# Side-chain changes in a minibinder for a FadR family regulator

The target was a DNA-binding FadR family transcriptional regulator.

Target sequence: MSGLAYQIVEELKQRILSGAIEPGAKLPTEFSLVEEFGVSRTVVREAVSQLQAAGLVETFQGRGSYVLELPERTPGLREVRSHRDVLELMDFRIGVESEAAALAASRRTAHQLKGIERALDDFRRVGADPARSVAADFTFHLKVAVASGNRFYTDLITDLGPMMIMLPRTRLNPVYQMDDPDHLTRVVHEHENIHAAIARSDPETARSATRVHLSNTRHRLTSN

Starting binder sequence: NKKQDRQFRFLAALLIKINVIKDKIDNSDDGEKVAALEKRLESVLDTPAEIYNAYVESLRADQ

Nothing here was measured; every structure and outcome is a prediction.

## Round 1: aspartate 46 to tryptophan

Binder Asp46, on the second helix, had no steady target contact. The predicted effect of tryptophan there was strongly detrimental, and the change was dropped. No reliable bound structure emerged, so contacts could not explain the loss.

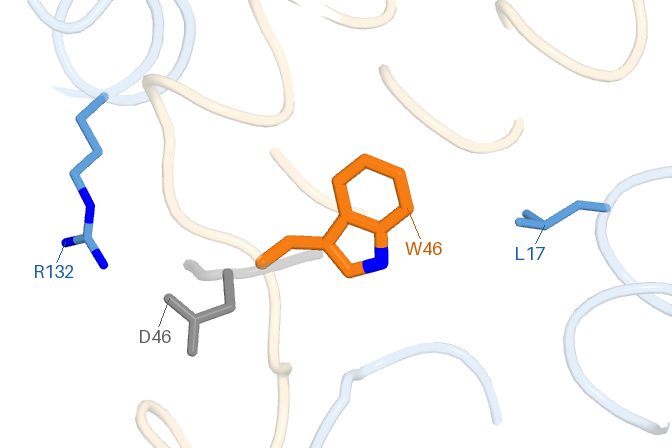
Aspartate 46 (gray) to tryptophan (orange), overlaid on the earlier pose near target Leu17 and Arg132 (blue). The close-ups each come from a single predicted structure, whose polar contacts are dashed; the description keeps to bonds found in a majority of the models.

## Round 2: phenylalanine 10 to isoleucine, alanine 13 to leucine, arginine 40 to valine

On the binder's first helix, Phe10 lay against target Ile16, Leu17, Pro23, Val67, Leu68 and Leu70. Binder Ala13 met target Leu68, while binder Arg40 grazed target Ala53 and Glu58. Predicted binding deteriorated, and the starting design stayed. The variant's placement was uncertain, but isoleucine may have filled this hydrophobic patch less well than the ring.

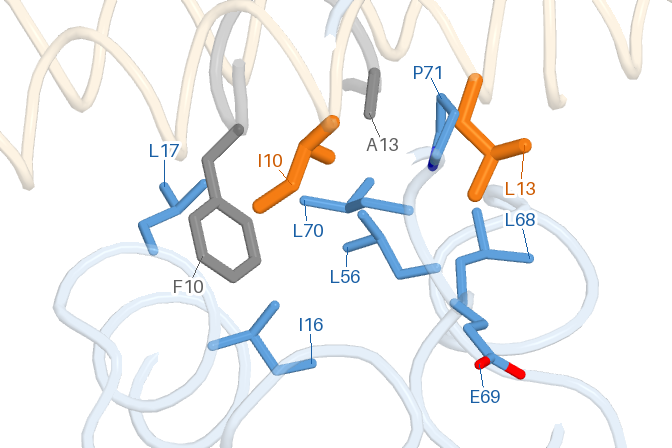
Phenylalanine 10 to isoleucine and alanine 13 to leucine, with target Ile16, Leu17, Leu68 and Leu70.

## Round 3: asparagine 1 to arginine, alanine 12 to phenylalanine, tyrosine 55 to glutamate

Binder Asn1 had no steady partner, while Ala12 and Tyr55 brushed target Pro162 and Thr170, respectively. Introducing these changes sharply lowered predicted affinity, and none was kept. Without a dependable structure, crowding at 12 and an unwelcome charge at 55 remained guesses.

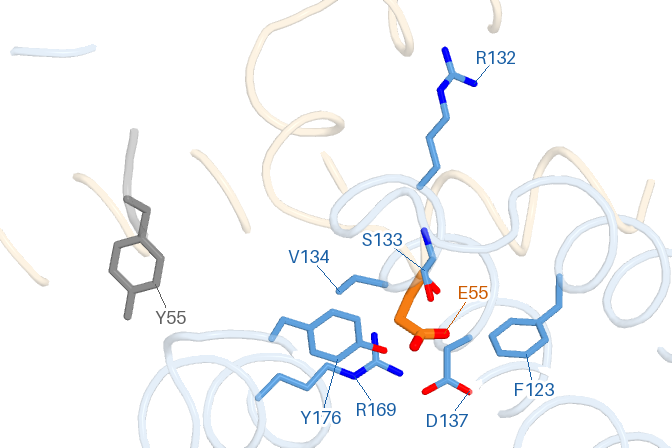
Tyrosine 55 to glutamate, overlaid on the earlier pose, with target Arg132, Val134 and Arg169.

## Round 4: phenylalanine 10 to lysine, aspartate 26 to glutamate, arginine 60 to lysine

Binder Phe10 occupied the hydrophobic patch; Asp26 and Arg60 lacked steady contacts. The resulting binder was predicted to be far looser than the working design and was discarded. It could not be placed reliably. The other changes being conservative, the likeliest cause was lysine's charge among nonpolar side chains.

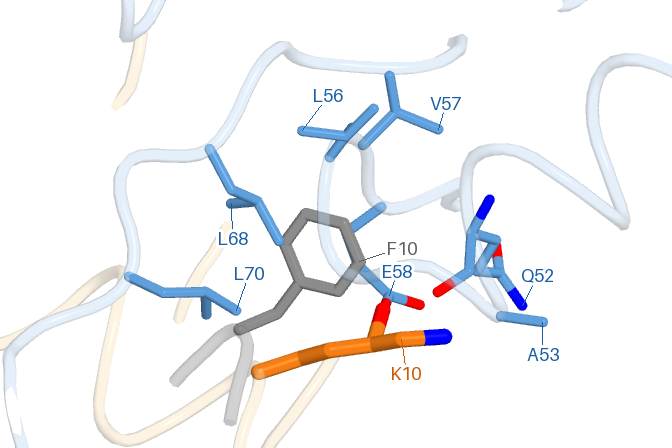
Phenylalanine 10 to lysine, with target Leu56, Leu68 and Leu70.

## Round 5: asparagine 19 to tyrosine

Binder Asn19, on the first helix, had no lasting contact. With tyrosine, predicted affinity went up greatly, and this became the working design. The ring lay against target Phe138, Thr139, Leu142 and Lys143. Binder Leu15 and Ile16 gained packing, and binder Lys22 formed a salt bridge with target Asp122, suggesting that this whole stretch of helix was better seated.

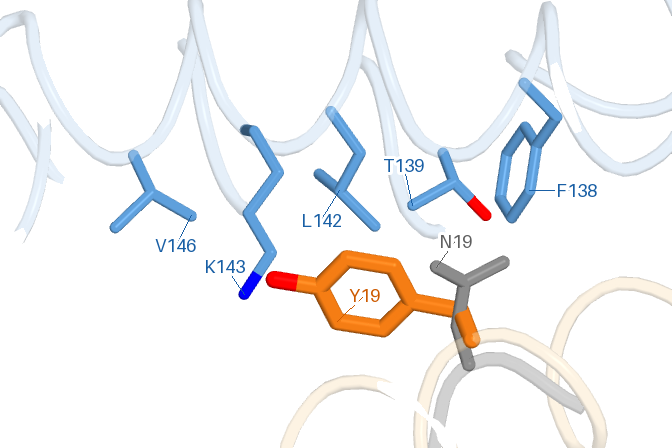
Asparagine 19 to tyrosine, with target Phe138, Thr139, Leu142 and Lys143.

## Round 6: alanine 12 to leucine, tyrosine 19 to leucine, aspartate 26 to glutamine

With binder Tyr19 in its new site, Ala12 rested on target Pro162, and binder Asp26 paired with target Arg118 and Lys143. Replacing all three made predicted binding much weaker, so the working design stood. No trustworthy complex emerged; crowding, the missing ring or lost salt bridges could each have contributed.

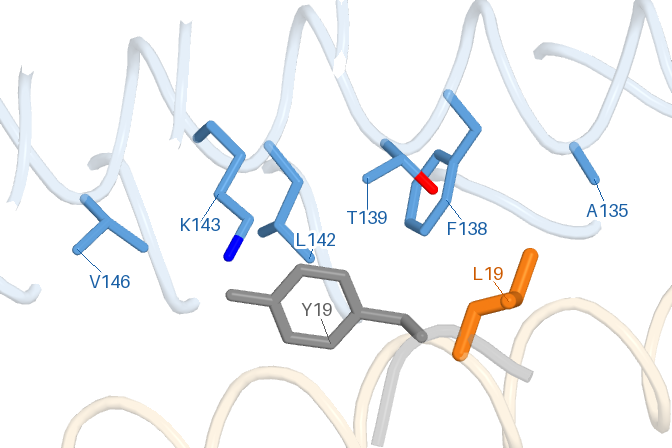
Tyrosine 19 to leucine, with target Phe138, Thr139 and Leu142.

## Round 7: leucine 14 to phenylalanine, lysine 22 to glutamine, alanine 49 to leucine

Binder Leu14 touched target Gly55 and Leu68, binder Lys22 engaged target Asp122 and Thr139, and binder Ala49 grazed target Ala131. The predicted effect was detrimental, and the changes were dropped. The new phenylalanine also reached target Leu56, the leucine met target Ala131, and the glutamine hydrogen-bonded to target Thr139. These gains perhaps failed to offset losing the salt bridge and binder Phe10's contact with target Pro23.

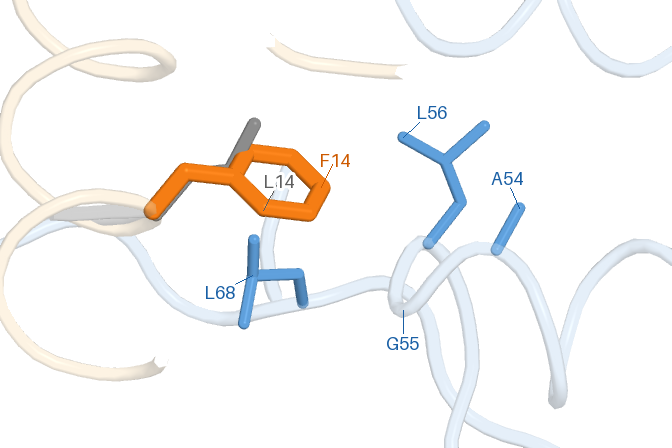
Leucine 14 to phenylalanine, with target Gly55, Leu56 and Leu68.

## Round 8: lysine 17 to glutamine, glutamate 42 to tyrosine, alanine 49 to lysine

Binder Lys17 touched target Gly55 and paired with target Glu58; binder Glu42 and Ala49 made little contact. Modelled binding deteriorated severely, and the variant was set aside. Its bound position was unclear, though removing the charge at 17 was one plausible cost.

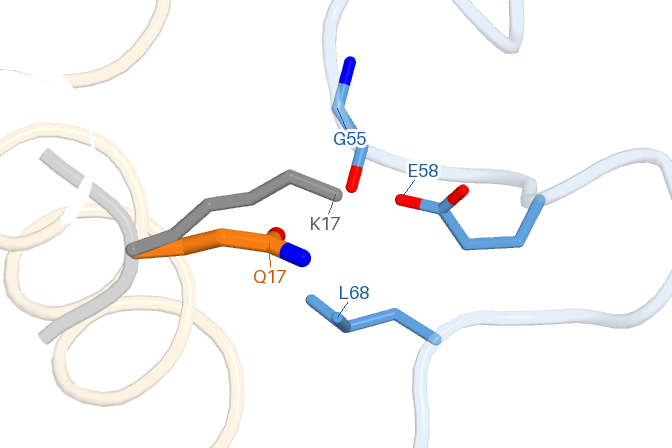
Lysine 17 to glutamine, overlaid on the earlier pose, with target Gly55, Glu58 and Leu68.

## Round 9: alanine 49 to arginine, isoleucine 51 to serine, tyrosine 55 to phenylalanine

Binder Ala49 skimmed target Ala131, while binder Ile51 and Tyr55 leaned on target Leu17 and Thr170, respectively. Introducing the changes lowered expected affinity, and none was retained. The arginine paired with target Asp129 and the phenylalanine preserved tyrosine's contact, but the serine scarcely reached target Leu17. Binder Arg6 also lost target Ser18, and binder Asp5 lost target Arg73. Together, these losses probably outweighed the new salt bridge.

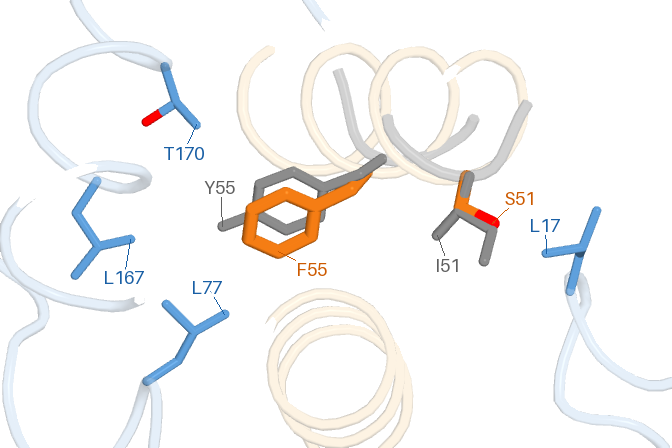
Tyrosine 55 to phenylalanine and isoleucine 51 to serine, with target Leu17 and Thr170.

## Round 10: aspartate 5 to glutamate, arginine 6 to serine, leucine 11 to arginine

Binder Asp5 paired with target Arg73, binder Arg6 hydrogen-bonded to the backbone of target Ser18, and binder Leu11 touched target Met166. The result was a far looser predicted binder and was discarded. No convincing complex emerged; shortening residue 6 or placing a charge against methionine may have hurt.

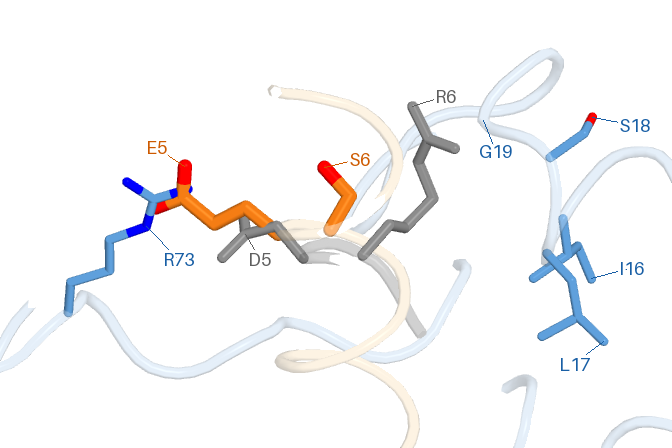
Arginine 6 to serine and aspartate 5 to glutamate, overlaid on the earlier pose, with target Ser18, Gly19 and Arg73.

## Round 11: arginine 9 to leucine, proline 48 to leucine, tyrosine 55 to asparagine

Binder Arg9 contacted target Leu70 and Pro71 but sat near the target's likewise positive Arg73. Binder Pro48 grazed target Ala131, and binder Tyr55 rested on target Thr170. Predicted affinity went up, and all three changes were carried forward. Binder Leu9 lay against target Leu70 and Arg73, binder Leu48 settled onto target Ala131, and the asparagine made little contact. Relieving repulsion or removing a helical proline could have explained the gain.

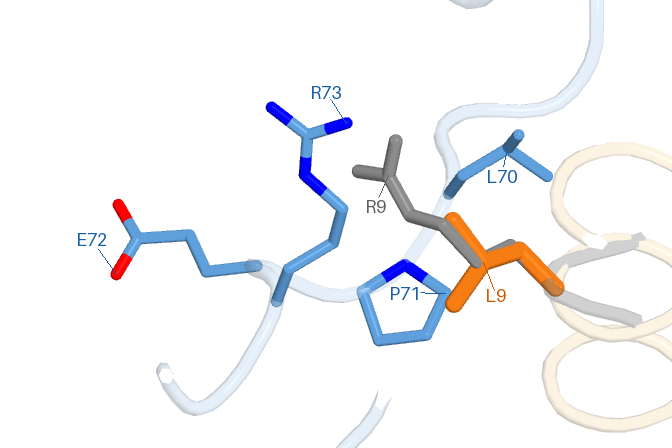
Arginine 9 to leucine, with target Leu70, Pro71 and Arg73.

## Round 12: serine 43 to asparagine, leucine 48 to phenylalanine, asparagine 55 to tyrosine

Binder Ser43 and Leu48 touched target Ala53 and Ala131, respectively; binder Asn55 hardly reached target Thr170. The changes made predicted binding much stronger and entered the working design. Binder Phe48 spread across target Ala131, Val134, Ala135 and Met166, while binder Tyr55 regained its packing and Asn43 kept serine's partner. Broader aromatic coverage probably helped, though neither ring was tested alone.

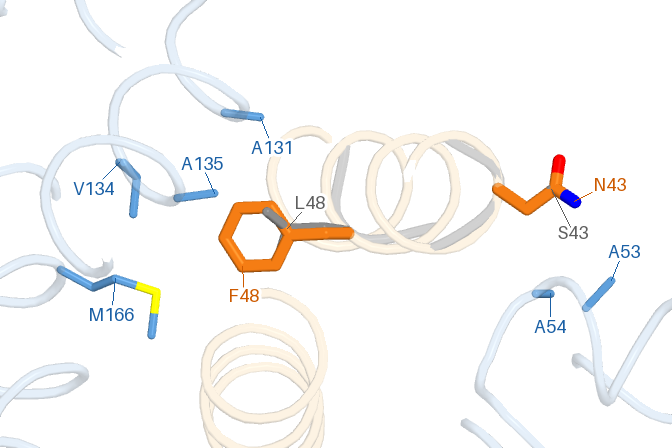
Leucine 48 to phenylalanine and serine 43 to asparagine, with target Ala53, Ala131, Val134 and Met166.

## Round 13: leucine 9 to arginine, tyrosine 19 to asparagine, aspartate 26 to glutamate

Binder Leu9 touched target Leu70, binder Tyr19 covered target Thr139, Leu142 and Lys143, and binder Asp26 bridged target Arg118 and Lys143. The predicted effect was about neutral, and the working design stayed. The glutamate kept both salt bridges, and the arginine hydrogen-bonded to the backbone of target Pro71. The asparagine now met target Phe138 and Leu142 and hydrogen-bonded to target Thr139. Tyrosine apparently mattered less once other contacts held the binder in place.

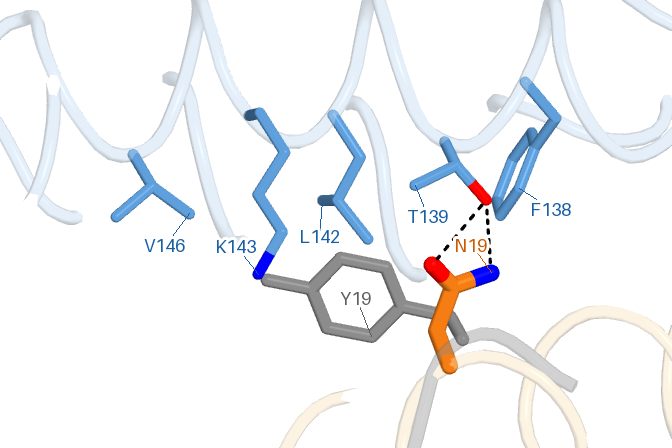
Tyrosine 19 to asparagine, with target Phe138, Thr139 and Leu142.

## Round 14: asparagine 43 to isoleucine

Binder Asn43 rested on target Ala53. With isoleucine, predicted binding remained comparable, and the change was not adopted. It added target Ala54, but binder Arg40 lost its salt bridge to target Glu58 and binder Phe48 lost some packing, possibly cancelling the benefit.

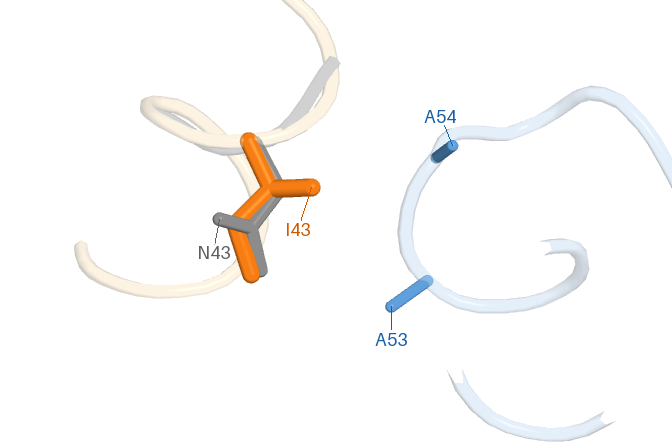
Asparagine 43 to isoleucine, with target Ala53 and Ala54.

## Round 15: asparagine 27 to threonine, alanine 49 to lysine, tyrosine 52 to tryptophan

Binder Asn27 hydrogen-bonded to target His111, binder Ala49 brushed target Ala131, and binder Tyr52 covered target Pro130, Ala131, Val134, Met166 and Thr170. Introducing the changes kept predicted affinity about level, and none was taken forward. The lysine paired with target Asp129, the tryptophan traded target Pro130 for Arg169, and the threonine lost the hydrogen bond. Gains and losses seemingly balanced.

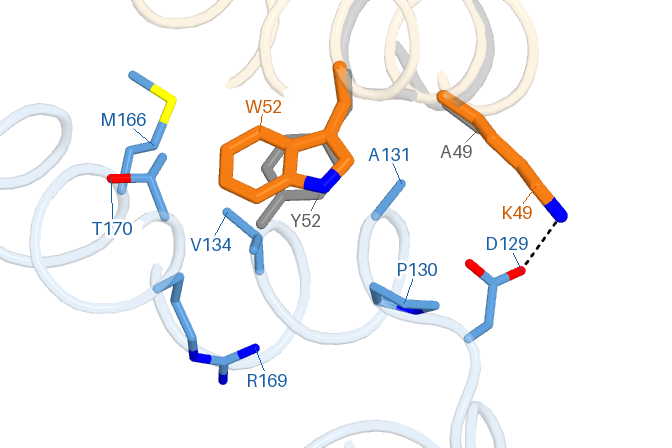
Tyrosine 52 to tryptophan and alanine 49 to lysine, with target Asp129, Val134, Met166 and Arg169.

## Round 16: lysine 22 to leucine, aspartate 46 to glutamine, tyrosine 55 to methionine

Binder Lys22 and Asp46 paired with target Asp122 and Arg132, respectively, and binder Tyr55 touched target Thr170. The resulting binder was predicted to be looser and was dropped. The leucine and methionine retained packing against target Thr139 and Thr170, but both salt bridges vanished, a likely source of the decline.

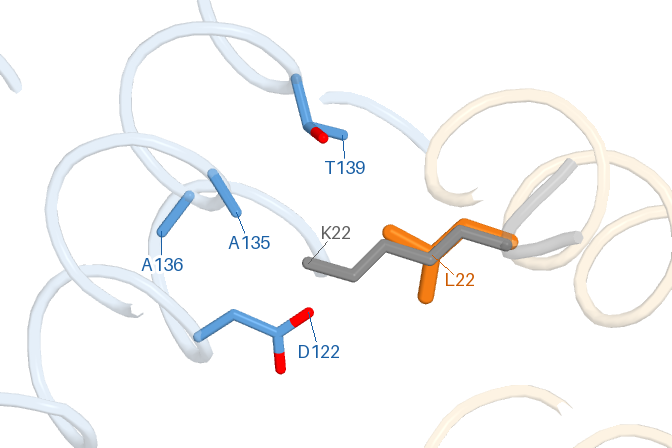
Lysine 22 to leucine, with target Asp122 and Thr139.

## The final design and what the predictions favored

The best design came from round 12 and was predicted to bind far better than the start. It carried arginine 9 to leucine, asparagine 19 to tyrosine, serine 43 to asparagine and proline 48 to phenylalanine.

Final sequence: NKKQDRQFLFLAALLIKIYVIKDKIDNSDDGEKVAALEKRLENVLDTFAEIYNAYVESLRADQ

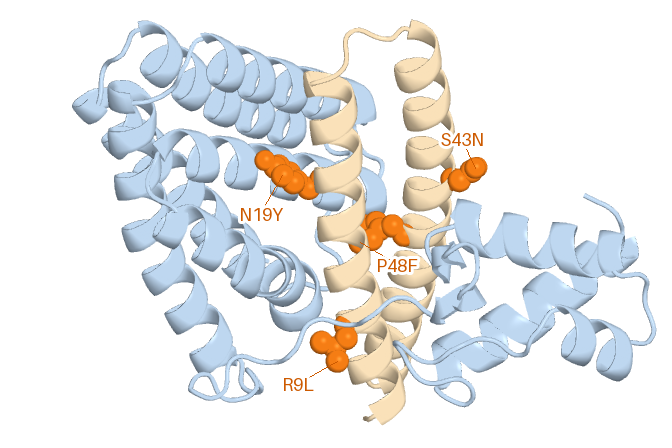
The final complex, with the target pale blue, the binder pale orange and side chains differing from the start as orange spheres.

The predictions favored nonpolar coverage of two target surfaces. Binder Phe10, Leu9, Leu14 and Ile51 covered the one around target Leu17, Leu68 and Leu70. Binder Phe8, Leu11, Leu15 and aromatic rings at 48, 52 and 55 covered the other, around target Val134, Met166 and Thr170. Tyrosine at binder position 19 gave the only gain traced to a single change, although asparagine was tolerated there in a later combination.

Around these patches, the predictions favored complementary binder charges, positive at 17 and 22 and negative at 26 and 46, plus Arg6 for a backbone hydrogen bond. Mostly on the evidence of combined changes, they argued against removing those charges, putting charge at binder positions 10 or 11, adding bulk at 12 or 46, or placing a small polar side chain at 51.